# Shaping a minibinder for a cyanobacterial DjlA domain

Our target is a co-chaperone DjlA N-terminal domain-containing protein from Cyanophyceae: MNAASDTLLALLLALNNLEPPMSAEDNAKLFEIGEQLELDPDDWEFIREGLMAIIANNPQLEQQFQMSLNQLATLEEEMKPQLSPTEKEITQAFDRSSSWEIRGEDKAEVKTEAIVKIAIKVLKDDQPTKTTKTLNWIKRVDKLVQPDY

Our starting binder has 92 residues: SEEAWIMRLELLLAIKDFIEDILEEYGAEISFEDVLRKYNRYEIEKELRKRLRDKLSEEKIEYLLSQYSTEELIEKLERVFKRLKPKYIEEQ

Backbone model:
């Protein structure tokens, strides 16, 4: 689902740039989004509605999310493959304790699945903003989508 | 809407609890086909209502369950079962 991965990447970029930390209530709502994504990913249209409601109730998050959406939408097509995490970045996200090894293939569908799985891990953490900021993948993408000034 | 999202979340959590109870009772050897031999639509709804009654009003529960055909509800149960069974095995 490219629409889900685009939305989730924009969310992670927004969380990376968010100050101050989110409330415990908002973190709990994000955890529930992560649960739905993990257990019922085909229900994405309703999950997205819940995610948008959470974003709309946090004006600073909403601002960062809209900025991230615009940055991703204006990125040139030849740069878009670089939005996907590398194998090293996936391994870093899961602390190498999980058996997240692809059997020698880096297909687009596998990379899209990795985006969703990383997003689920972040959303289910105690402090998603803090976890997002530790991801080498998100640090690299944030630089990629910034203007060249 | 936010209310529709919350109702779908509560249904998913009830399905999760039901499947976890099945795995706890019957162990990792049970297949989803075995679950369908034990539970028809009526019995599935009974188990879900038990888990929803402290979360949603009876009117909301009736509305929520009416949104799914038997096939749709079974597909949702199967997705949750397939996601939870490996985790249950891993934790054993």
């Amino acid at each position: 689902m490219n629409a889900a991965s685009d939305t989730l990447l924009a969310l992670l970029l927004a969380l990376n740039n968010l100050e101050p930390p989110m409330s415990a209530e908002d973190n709990a709502k994000l955890f529930e989004i992560g649960e739905q994504l993990e257990l019922d990913p085909d229900d994405w249209e309703f999950i997205r509605e819940g995610l948008m409601a959470i974003i709309a109730n946090n004006p600073q998050l909403e601002q960062q999310f809209q900025m991230s959406l615009n940055q991703l939408a204006t990125l040139e097509e030849e740069m878009k493959p670089q939005l996907s995490p590398t194998e090293k970045e996936i391994t870093q996200a899961f602390d190498r304790s999980s058996s997240w090894e692809i059997r020698g293939e880096d297909k687009a569908e596998v990379k899209t699945e990795a985006i969703v799985k990383i997003a689920i891990k972040v959303l289910k953490d105690d402090q998603p903003t803090k976890t997002t900021k530790t991801l080498n993948w998100i640090k690299r993408v944030d630089k990629l989508v910034q203007p060249d000034y | 809407s936010e209310e529709a999202w919350i109702m779908r979340l509560e249904l998913l959590l009830a399905i999760k609890d039901f499947i976890e109870d099945i795995l706890e009772e019957y162990g990792a050897e049970i297949s989803f086909e075995d679950v369908l031999r034990k539970y028809n639509r009526y019995e599935i709804e009974k188990e879900l209502r038990k888990r929803l009654r402290d979360k949603l009003s009876e009117e909301k529960i009736e509305y929520l369950l009416s949104q799914y055909s038997t096939e749709e509800l079974i597909e949702k149960l199967e997705r949750v079962f397939k996601r939870l069974k490996p985790k249950y095995i891993e934790e054993q």

The site is largely acidic. Target helices present E32, E35, Q36, E38 and E49 alongside nonpolar L39, F46, G50 and A53, with K124 nearby, and a loop supplies D40, P41, D42 and D43. The binder meets this surface with helices 1 and 5.

Every structure and binding verdict here comes from computation, not experiment. We compare each candidate with the baseline, the best design up to that point.

## 1. K76->R

We begin on binder helix 5, where K76 forms a salt bridge with target D40. With arginine there, the candidate is inferior by the score. R76 reaches both D40 and D43, but the binder loses its bridges from K16 to E35 and from R79 to D42, which may outweigh the gain. K76 stays.

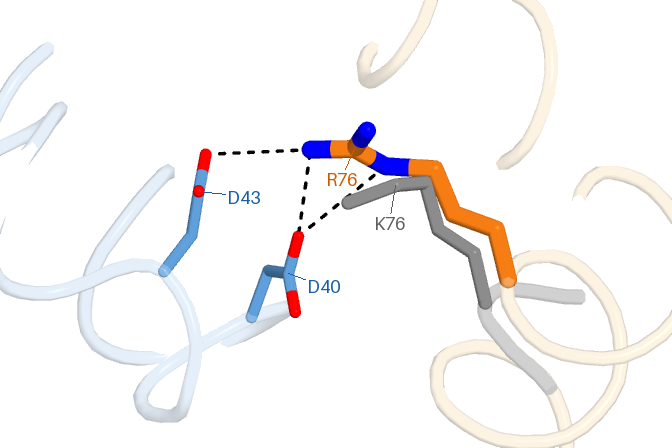
K76->R near target D40 and D43, with the old side chain gray, the new one orange and target residues blue. Here and below, any dashes link polar atoms that lie close in one sampled model; the text counts only contacts that most of the models share.

## 2. L9->P, L12->Q and K76->V

Binder L9 rests against target E32 and Q36, L12 against Q36, L39 and D40, and K76 pairs with D40. Changing all three makes predicted affinity far lower, with no reliable placement of the binder. Proline can disrupt a helix, glutamine is polar and valine has no charge, but we cannot apportion the blame. We keep none of them.

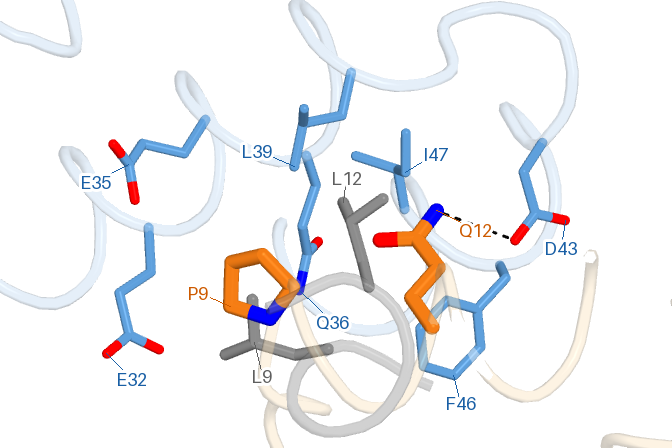
L9->P and L12->Q, with target residues including E32, Q36 and L39.

## 3. R8->Y

On binder helix 1, R8 bridges to target D43 and lies against F46. The tyrosine candidate is far inferior by the score, and its docking is uncertain. Losing a positive charge beside the acidic loop is a plausible cause. R8 remains.

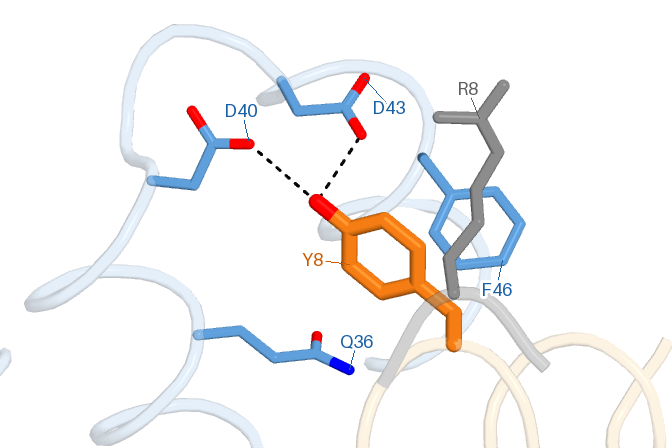
R8->Y beside target Q36, D40, D43 and F46.

## 4. W5->F

Binder W5 covers target I33, Q36 and G50 and hydrogen-bonds to Q36. With phenylalanine, predicted affinity is far lower, and no dependable binding mode emerges. A smaller ring with no polar group may fit this patch poorly, so we retain W5.

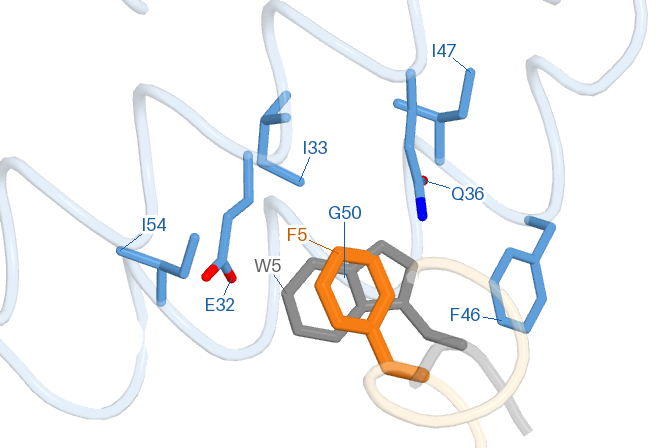
W5->F among target residues including I33, Q36, F46 and G50.

## 5. V80->W

V80, on binder helix 5, only grazes target L39. Tryptophan here proves far inferior by the score. The model cannot settle on an arrangement, perhaps because the large ring crowds the interface. The baseline stands.

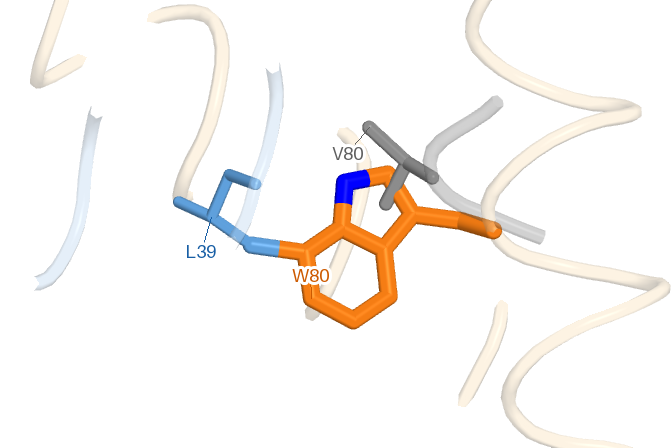
V80->W next to target L39.

## 6. V80->I

We return to that glancing contact between binder V80 and target L39. With isoleucine, predicted affinity is far higher. I80 brushes L39 and D40, binder A4 meets F46, and R83 hydrogen-bonds to the L39 backbone, although R79 loses its bridge to D40. One extra carbon probably improves the fit where tryptophan is too much. This becomes the baseline.

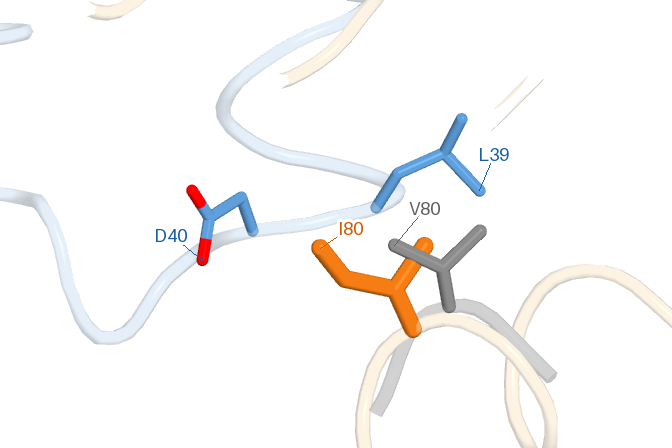
V80->I near target L39 and D40.

## 7. R8->Y with I80 in place

In this baseline, binder R8 still pairs with target D43 and touches F46. Tyrosine is again far inferior by the score. This time we can see its contacts: Y8 lies against Q36, D43 and F46 and hydrogen-bonds to D40 and D43. But the salt bridge is gone, binder S1 releases E49, and R83 leaves L39. Neutral hydrogen bonds seem a poor replacement for the charge, and we keep R8.

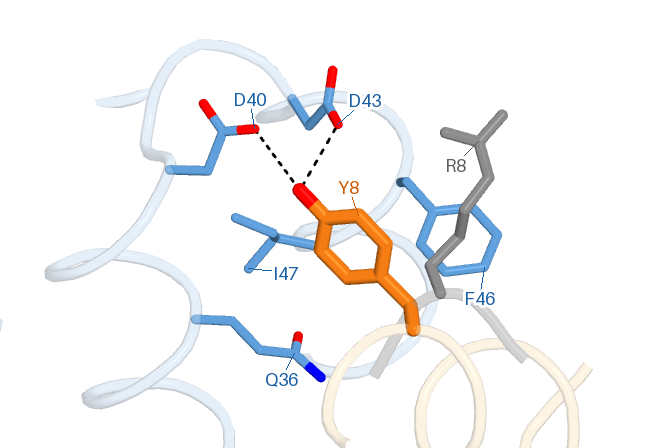
R8->Y with target Q36, D40, D43, F46 and I47.

## 8. R79->Y

Binder R79, on helix 5, forms a salt bridge with target D42. Putting tyrosine there leaves predicted affinity far lower. Y79 settles against L39 and P41, the binder shifts, and R83 gives up those same residues for a bridge to E38. The ring appears to displace its neighbor, so R79 stays.

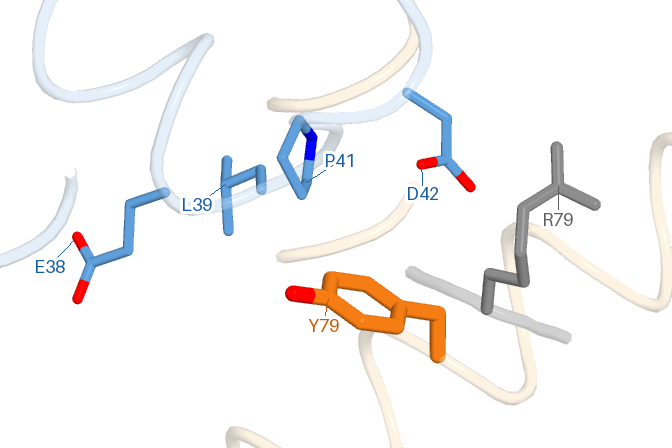
R79->Y near target E38, L39, P41 and D42.

## 9. L13->Y

Back on binder helix 1, L13 makes only faint contact with target E32. The tyrosine candidate is superior by the score. Y13 lightly touches E32 and E35, while binder K76 gains a bridge to D43 and L12 loses D40. A polar ring may suit this acidic edge, though such light contacts hardly explain the gain. Y13 joins the baseline.

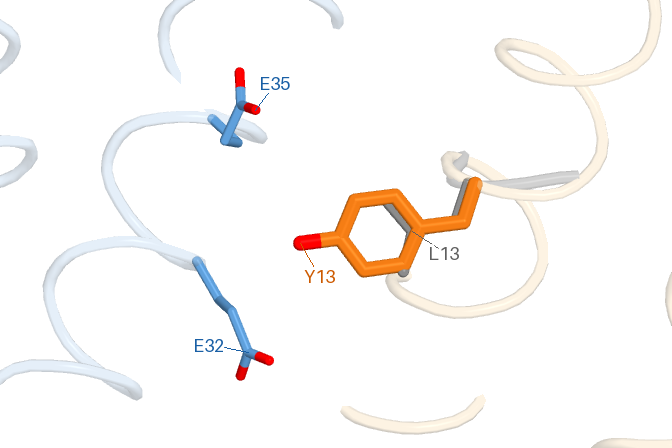
L13->Y beside target E32 and E35.

## 10. L9->M

Binder L9 sits against target E32 and Q36. For methionine, predicted affinity is far lower. M9 keeps only E32, and the binder also loses the contacts of S1 with E49, E2 with A53 and R83 with the L39 backbone, despite R79 regaining D40. Letting go of Q36 may unsettle helix 1. We discard M9.

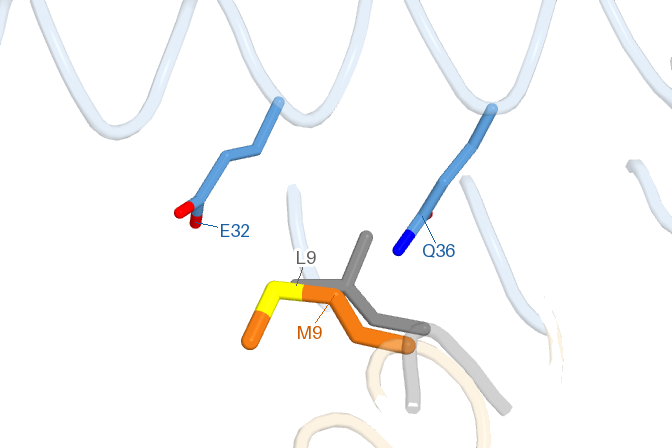
L9->M against target E32 and Q36.

## 11. W5->Y, Y68->W and R79->S

Binder W5 contacts target I33, Q36 and G50, loop residue Y68 skims D43, and R79 pairs with D42. Together, the substitutions leave the score about level. Y5 preserves tryptophan's contacts, including the Q36 hydrogen bond, and adds I47. Neither W68 nor S79 holds a lasting contact.

Gains may mask losses, but the D42 bridge looks dispensable here, suggesting that Y79 suffers mainly from its bulk. The baseline is unchanged.

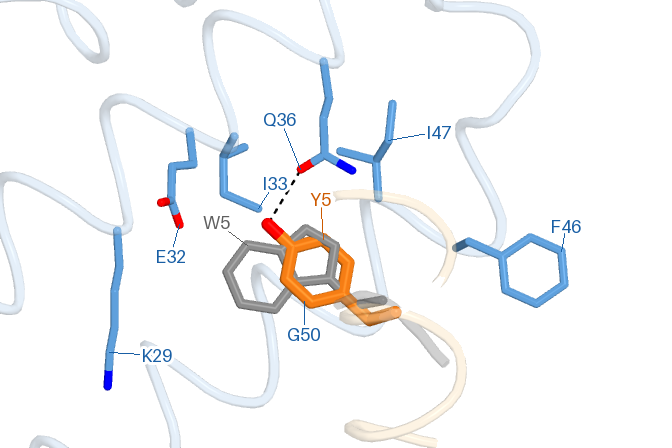
W5->Y among target residues including I33, Q36, I47 and G50.

## 12. L9->K, L12->F and R83->K

Binder L9 touches target E32 and Q36, and L12 touches Q36 and L39. R83 lies over L39 and P41, hydrogen-bonding to the L39 backbone. With all three substitutions, predicted affinity is higher.

K9 keeps both of leucine's partners and adds a salt bridge to E32. F12 spreads across E35, Q36, L39 and D40. K83 stays over L39 and P41 without the hydrogen bond. Meanwhile, binder W5 trades I33 and its Q36 hydrogen bond for E49 and A53, so that bond is apparently not essential. Broader coverage may help, but no substitution earns individual credit. All three enter the baseline.

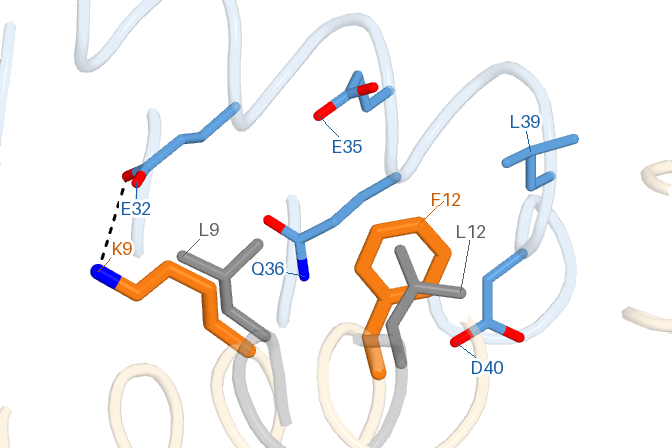
L9->K and L12->F facing target E32, E35, Q36, L39 and D40.

## 13. K87->R

On binder helix 5, K87 bridges to target E38, close to the like charge of target K124. Arginine is neither superior nor inferior by the score. R87 bridges to both E35 and E38 but remains near K124. Either positive side chain seems to serve, and we keep K87.

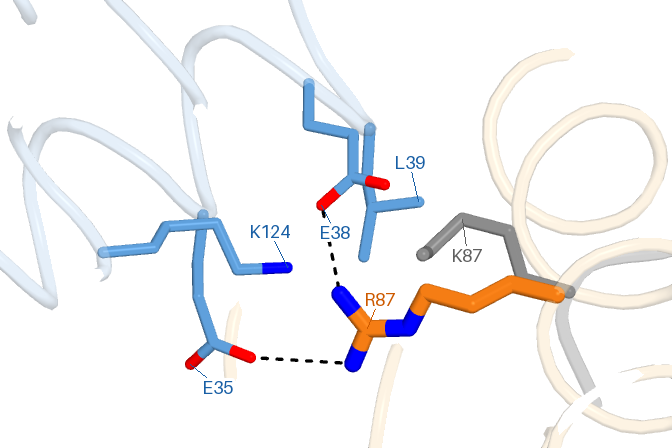
K87->R with target E35, E38, L39 and K124.

## 14. K9->L

Binder K9 touches target E32 and Q36 and is salt-bridged to E32. When leucine returns, predicted affinity is essentially unchanged. L9 holds both partners without the bridge, so contact seems to matter more than charge. That points to F12, K83 or both for the gain in candidate 12. K9 remains.

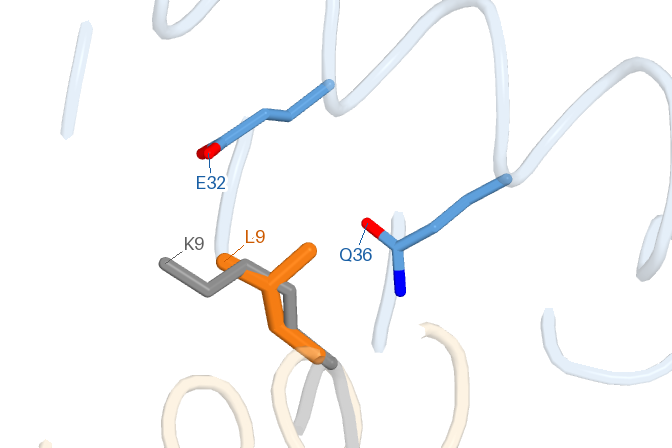
K9->L beside target E32 and Q36.

## 15. K83->I

Binder K83 lies across target L39 and P41. The isoleucine candidate scores about the same. I83 covers the same residues, suggesting that lysine contributes through its carbon chain. We retain K83.

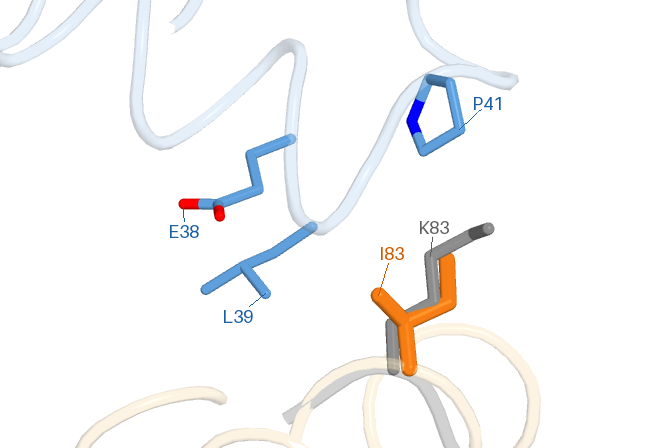
K83->I near target E38, L39 and P41.

## The resulting design

Candidate 12 is the best overall: SEEAWIMRKELFYAIKDFIEDILEEYGAEISFEDVLRKYNRYEIEKELRKRLRDKLSEEKIEYLLSQYSTEELIEKLERIFKKLKPKYIEEQ

It carries L9->K, L12->F, L13->Y, V80->I and R83->K. Its predicted affinity is far higher than the starting binder's, and its interface is modelled with confidence.

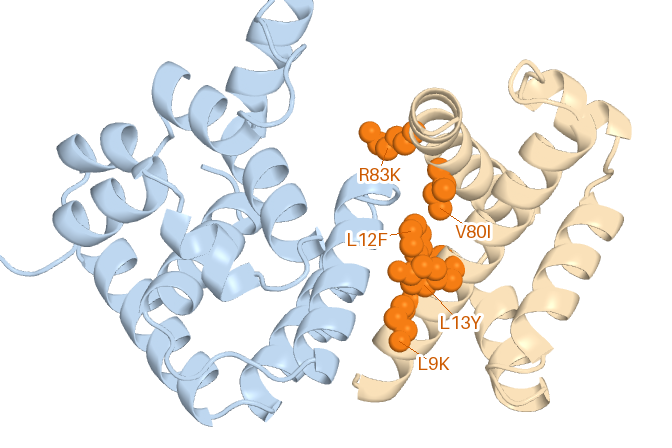
The whole final complex, with the target pale blue, the binder pale orange and side chains that differ from the start as orange spheres.

## What this target wants

The predictions favor nonpolar contact around target L39, supplied by binder F12, I80, L84 and the carbon chains of K16 and K83. Isoleucine at 80 gives the largest predicted gain from a single substitution, while 83 accepts lysine or isoleucine.

Along binder helix 1, they favor tryptophan at 5, with tyrosine a possible alternative, lysine or leucine at 9 to span target E32 and Q36, and tyrosine at 13 beside E32 and E35.

Positive side chains face the target's acids: binder R8 at D43, K16 at E35, K76 at D40 and D43, R79 at D42, and lysine or arginine at 87 beside E38. Of these, R8 has the strongest evidence, and adding a salt bridge does not reliably raise predicted affinity.

The predictions disfavor phenylalanine at 5, tyrosine at 8 or 79, methionine at 9, arginine at 76 and tryptophan at 80, as well as the combination of P9, Q12 and V76.